# A nanobody against a Smittium culicis Cx9C protein

The target is the IMS import disulfide relay-system CHCH-CHCH-like Cx9C domain-containing protein from Smittium culicis.

Target sequence: MESILDEVSLNCANQIQDFYQCVETNQTDWKLKCSDLETALSKCSEKYSKKLLLARSKCQTFVNNYETCIKSNQSEPQVCINQLKDLYNCTNDALESDSKKQ

Starting nanobody, numbered sequentially like the target: QVQLVESGGGLVQAGGSLRLSCAASGRTFELNVMGWFRQAPGKEREFVAAISRSGRSTYYADSVKGRFTISRDNAKNTVYLQMNSLKPEDTAVYYCAAINALPLLRPGLYSSPYWGQGTQVTVSS

This is the structural model for those sequences.
């Protein structure tokens, strides 16, 4: 079973990369200039919205840990590899647990 | 910084084959979905193929499905695109990219997107 992050990345790759490229190009005003691309990404990811909400809810500590690490190590994101692995593992576990509760 | 370097492009006759490679530097390659995109002159960049971190799941644009195969070797930090039955409309610069959906978990979880420089594929009729 692939993680929810992999599923979204596979199915919405074009929308993700278009949005990221726009944000990089328009760092100070991306909210305004990249809104159409943000909407396209949201629409592509809409079918994953329940799983994404569950992952956010269950994995908040791991999201916080990774975010803190990246903010402290922006030029060397590879030092945060363990925090990223832990985040991915949490999202996989959240998906598997929820499926069995149904 | 992670760098992506594409290679394997060239000139090939219609019906021929090419294999593109994308070598990544850095320790985070195995933590990204990897993809191939292409851009023909005067057209917008379009998605070609993507592969999950494990390599078990793939996704292809309809225009290349059945002709192209994406694969990865995590030990070598390399992603490949095997292109068979090439057509003139496959002519483009091909880029590999690291893809992640982390901002959908939290907007502040932004990693800088990166692309390679691209490799030219030209398919003559």

All structures and outcomes here are computed predictions that no experiment has checked.

## CDR3 near target Y20 and E67

Trial 1 makes N100P/L104V/R106D in the binder, and predicted binding stays about the same. D106 trades a salt bridge with target E67 for one with R56, but sits near E67's like charge. V104 adds contact with target V8 and loses a backbone hydrogen bond to R56, while P100 packs against target Y20. Gains and losses may cancel, and the starting design remains the parent.

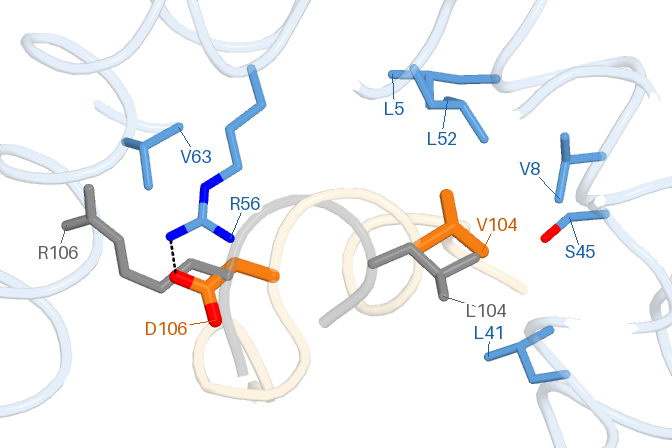
L104V and R106D near target V8, L41, L52 and R56, with old side chains gray, new ones orange and target residues blue. Here and below, any dashes link polar atoms that lie close in one sampled model; some don't hold up in repeat predictions, and the text doesn't count them.

With P103V/R106G/S112L in trial 2, the binder is predicted to bind more avidly. Where P103 lay against target Y20, V103 reaches I16 and F19, and L112 finds target P77. G106 gives up arginine's contacts, including the salt bridge to target E67. The new hydrophobic packing plausibly outweighs that loss, and this variant becomes the parent.

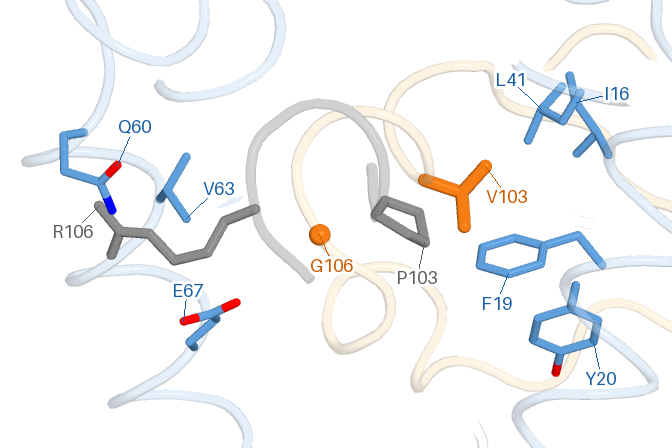
P103V and R106G with target I16, F19, Y20 and E67.

## Loop contacts around target D6, P77 and K85

In trial 3, predicted affinity after E30D/R53K/Y110G stands far below the parent's. The shorter D30 loses the salt bridge to target K85. K53 keeps the charge but not arginine's hold on target D6 and Y88, and G110 removes a ring that lay on target Y20 and V23. Any of these losses could matter.

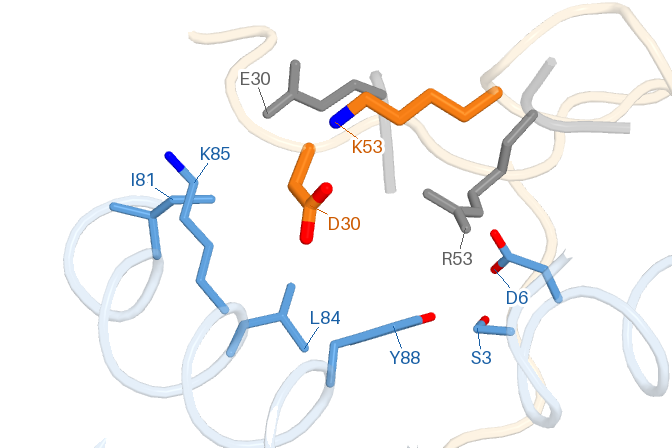
R53K and E30D with target D6, K85 and Y88.

Trial 4, V103P/L112S/P113G, is predicted to leave a much poorer binder. The reversions at 103 and 112 give up target I16, F19 and P77, which supports the value of that packing. G113 only grazes target E24, but may also loosen the loop.

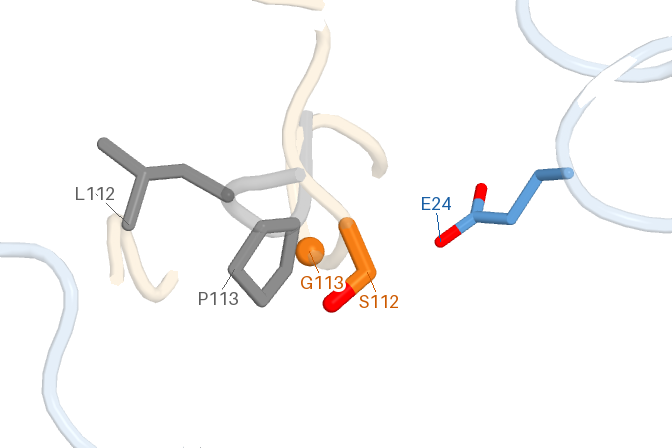
L112S and P113G near target E24, with the old binder laid onto the new pose.

In trial 5's E30R/R53L/Y59F variant, the modelled interaction is greatly weakened. No reliable pose emerges, so new contacts cannot be read. Chemically, R30 would bring a positive charge toward target K85, and L53 cannot form a salt bridge with target D6.

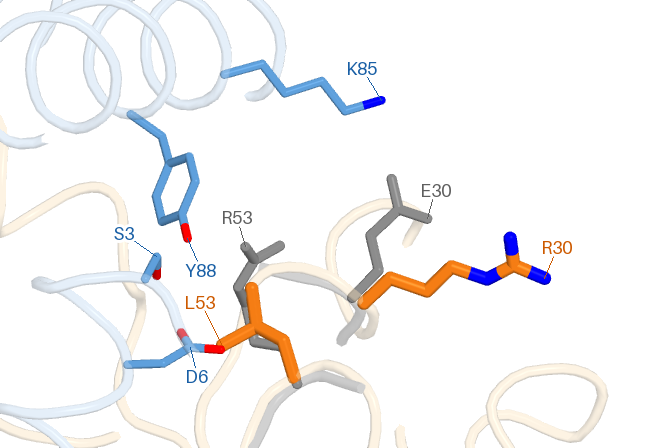
R53L and E30R near target D6, K85 and Y88, with the variant laid onto the parent's pose.

Trial 6 makes L31E/L109H, and predicted binding goes down. E31 keeps target K85 but leaves L84 and Y88, while H109 exchanges target Y66 and L87 for V63 and E67. Both substitutions put polar groups where leucine covered greasy surface, a likely cost.

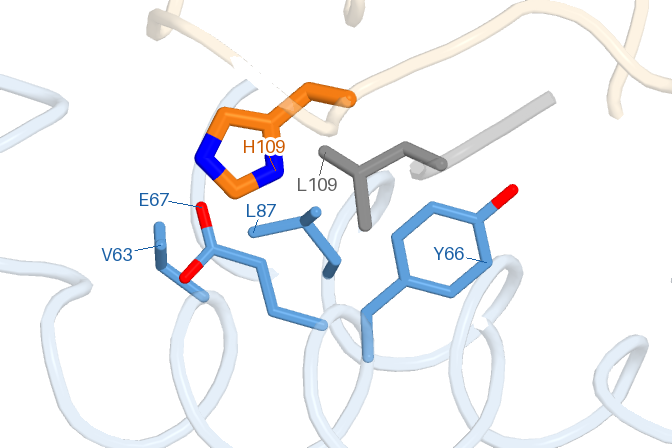
L109H with target V63, Y66, E67 and L87.

With E30Q/L105S/Y114M in trial 7, the binder is expected to bind far less avidly. Neutral Q30 loses the salt bridge to target K85, and M114 leaves target Y20. Small S105 still touches target R56 but loses T91 and the backbone hydrogen bond to R56. Every site sheds contact, so the cause cannot be narrowed down.

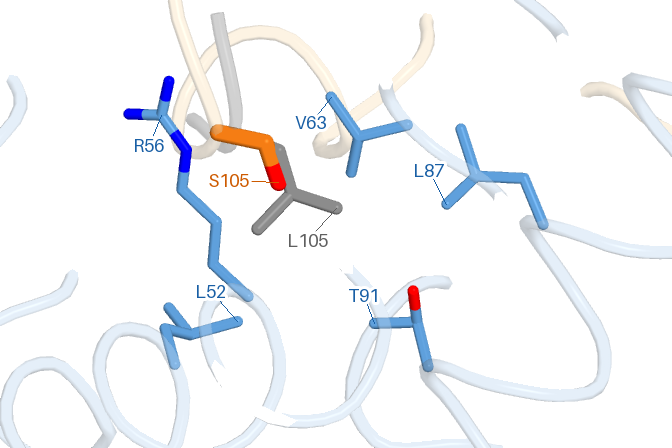
L105S with target R56, L87 and T91.

## CDR3 between target Y20, R56 and Y88

In trial 8, computed affinity after N100P/S111E stands far above the parent's. Both old residues only brushed the target. P100 now packs against target I16, Q17 and Y20, while E111 hydrogen-bonds to Y88 and, through a backbone bond, to Y20. Proline may also stiffen the loop. N100P brought no net gain in trial 1's combination, so it may depend on its neighbours. Both substitutions are carried forward.

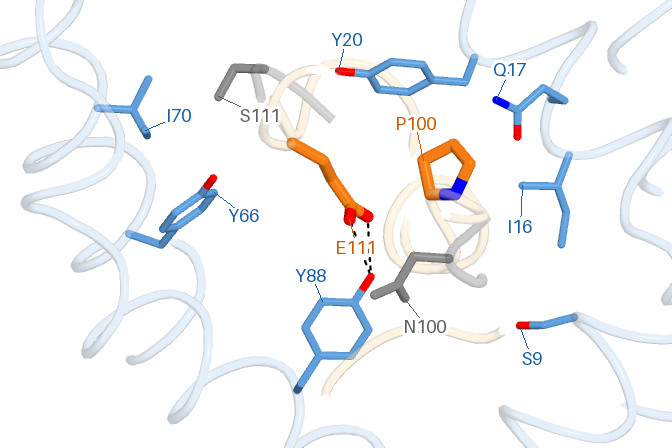
S111E and N100P with target I16, Q17, Y20 and Y88.

Against this parent, trial 9's L31Q/P100I/L105I is predicted to bind much more poorly. Q31 loses target L84 and Y88, and I100 replaces proline's packing with a backbone hydrogen bond to target Y20. I105 merely trades target A55 for L87, so the lost packing at 31 and 100 seems the likelier cause.

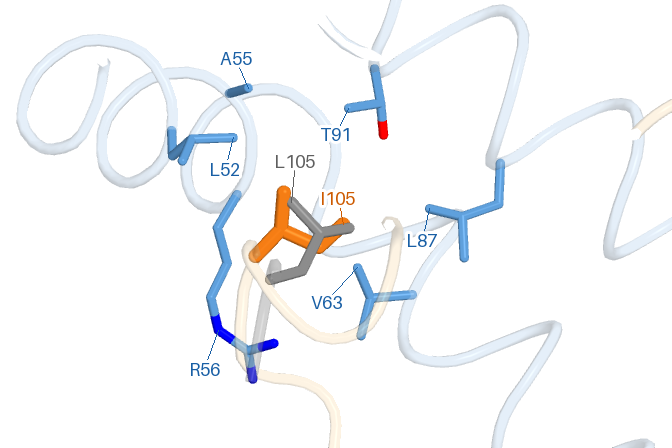
L105I with target A55, R56, L87 and T91.

In trial 10's L102S/L105F variant, the predicted interaction is weakened. S102 makes a backbone hydrogen bond to target Y88 but gives up leucine's packing on L87 and Y88. F105 reaches target L5 and L52, while binder L104 loses L52. The larger ring may simply displace its neighbour.

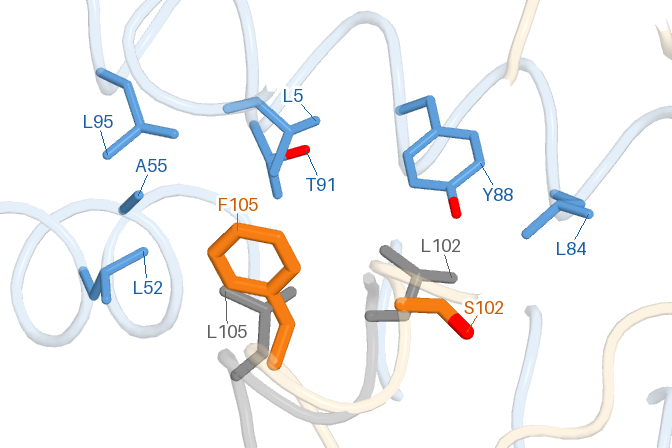
L105F and L102S with target L5, L52, Y88 and T91.

## The CDR1 and CDR2 edges and the length of CDR3

Trial 11 makes T28Y/E30M/Y59E, with little change in predicted binding. Y28 gains packing on target I81 and L84, M30 loses the salt bridge to K85, and E59 keeps L10 but drops N11. The salt bridge therefore looks dispensable, at least alongside Y28. The parent is retained.

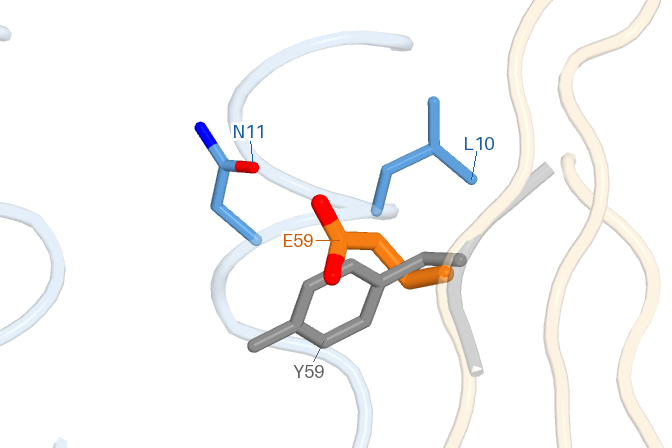
Y59E with target L10 and N11.

With A101D/Y110P in trial 12, the binder is expected to hold the target far less tightly. The pose shifts, and charged D101 lies against target S9 where alanine touched hydrophobic L5. P110 loses tyrosine's packing on target I70 and P77 and its backbone hydrogen bond to Y66. Either change could unseat the loop.

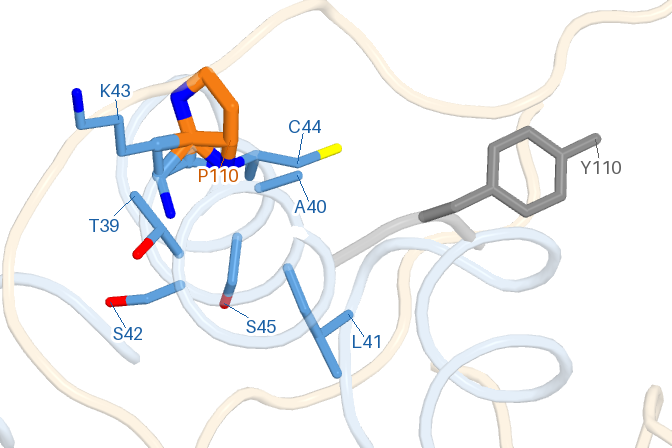
Y110P near target residues T39 to S45, with the old binder laid onto the new pose.

In trial 13, modelled affinity after T58Y/L105Y stands far below the parent's. Position 58 hardly meets target L10 with either residue. Y105 adds target V63, L87 and a hydrogen bond to T91, yet binder L31, N32 and P100 lose contacts. The bulky ring may gain locally while disturbing the wider fit.

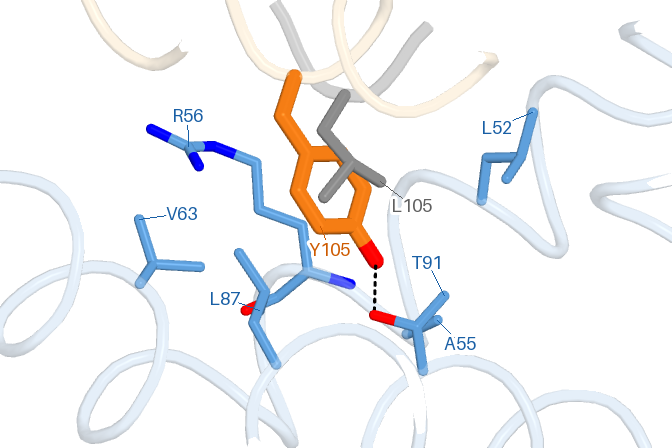
L105Y with target R56, V63, L87 and T91.

Trial 14, I51V/Y114Q, is predicted to make a better binder. Position 51 only skims target L10 before and after. Y114 rested against target Y20, whereas Q114 hydrogen-bonds to Y20 and E24. An amide suits this polar edge and is the likelier source of the gain, though it is not tested alone. This variant becomes the parent.

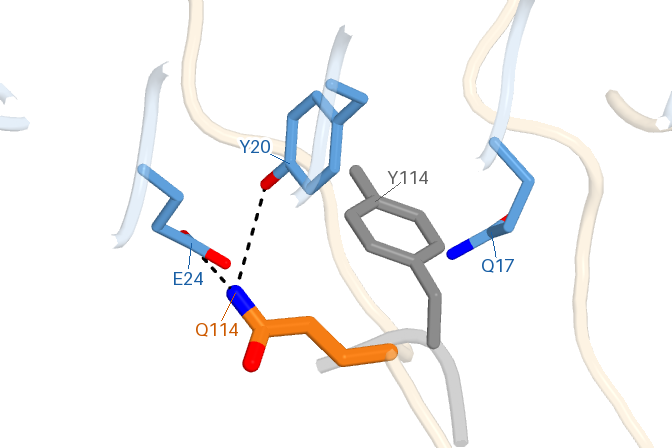
Y114Q with target Q17, Y20 and E24.

In trial 15's L105W/L109K variant, the computed interaction is much weakened. W105 spreads onto target L52, V63 and L87 and hydrogen-bonds to T91, while K109 moves from target E67 to Y66, I70 and P77. These local gains do not explain the result. As with Y105, binder P100 loses target I16, hinting at a displaced loop.

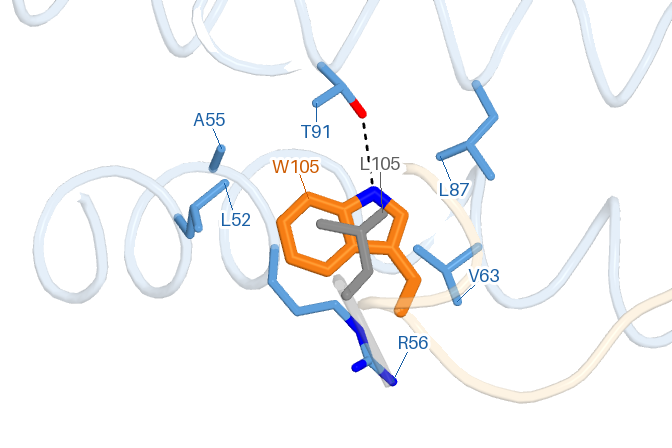
L105W with target L52, R56, V63, L87 and T91.

Trial 16 makes P100Y/G108S, and predicted binding falls sharply. Y100 keeps target Y20 but loses I16 and Q17, and binder V103 also loses I16. S108 gains a hydrogen bond to target E67. Replacing both a proline and a glycine may alter the loop's shape at a cost that this bond cannot repay.

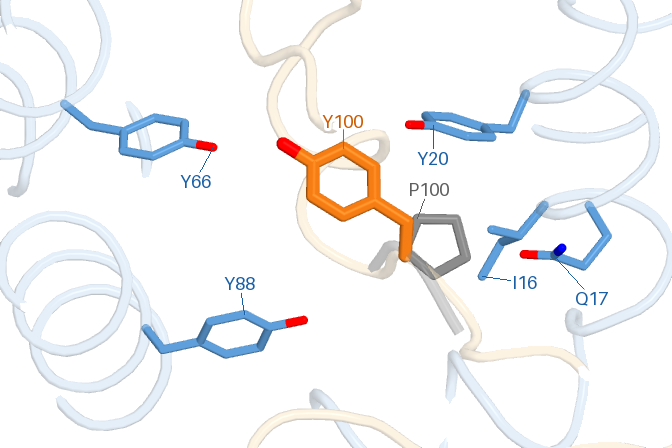
P100Y with target I16, Q17 and Y20.

## CDR1 and the base of CDR3

With T28L/L31Q in trial 17, the binder is expected to bind less avidly. L28 touches target I81 just as threonine did. Q31 loses target L84, and binder E30 loses its salt bridge to K85. As in trials 6 and 9, a polar residue at 31 seems a poor match for this patch.

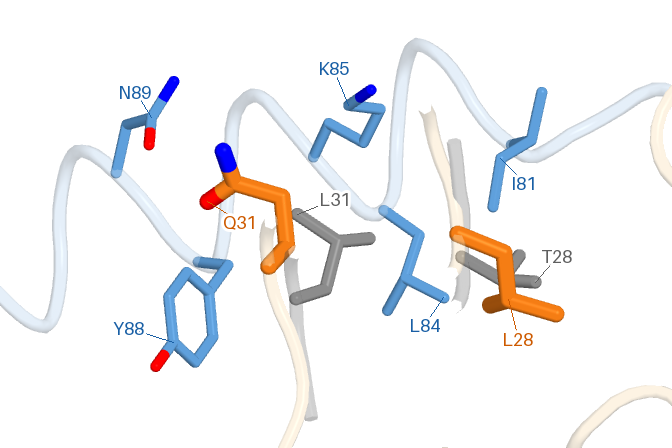
L31Q and T28L with target I81, L84, K85 and Y88.

In trial 18, predicted affinity after V33F/Q114F stands far below the parent's. F33 meets the same target residues as valine, D6, S9 and L10, but binder R53 loses its backbone hydrogen bond to D6, perhaps through crowding. F114 cannot make glutamine's hydrogen bonds to target Y20 and E24 and has no lasting contact.

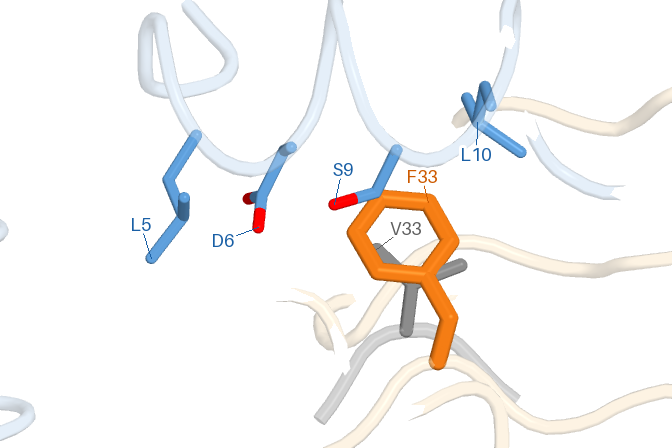
V33F with target L5, D6, S9 and L10.

## What the target wants from a binder

The best design comes from trial 14 and carries I51V/N100P/P103V/R106G/S111E/S112L/Y114Q. It is predicted to bind far better than the start, with a confidently modelled interface.

Final sequence: QVQLVESGGGLVQAGGSLRLSCAASGRTFELNVMGWFRQAPGKEREFVAAVSRSGRSTYYADSVKGRFTISRDNAKNTVYLQMNSLKPEDTAVYYCAAIPALVLLGPGLYELPQWGQGTQVTVSS

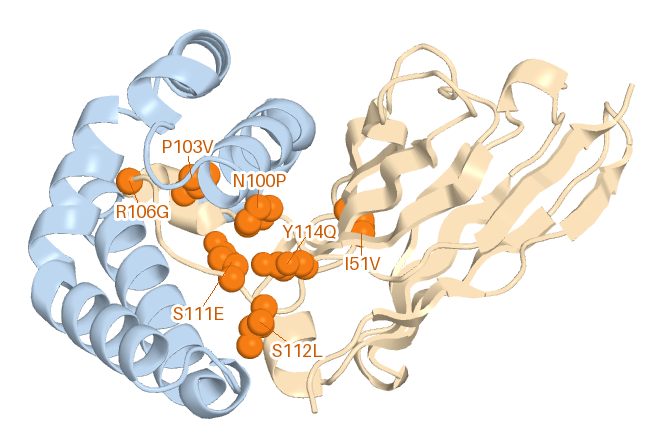
The final complex, with the target pale blue, the binder pale orange and side chains that differ from the start as orange spheres.

The predictions favor a CDR3 that lays compact hydrophobic side chains against the target's helices. Binder P100 and V103 cover target I16 and Y20, with V103 also reaching F19. Binder L102 sits on target L87 and Y88, L104 on L41 and L52, and L105 on A55, R56 and T91. Binder Y110 and L112 meet at target P77, and in CDR1, L31 covers target L84 and Y88.

Polar side chains are favored where they find partners: binder E111 with target Y88, Q114 with Y20 and E24, and R53 with D6. The CDR2 serines at 52, 54 and 57 hydrogen-bond to target E2 but were never varied. The salt bridges from binder positions 30 and 106 appear negotiable.

The predictions disfavor polar residues at 31, 101, 102 and 109, added bulk at 33 or 100, and replacement of R53 or Y110. Every variant that replaces L105 also fares worse, even when an aromatic ring there gains contacts. Because substitutions always come in groups, these preferences are inferences, firmest where they recur across trials.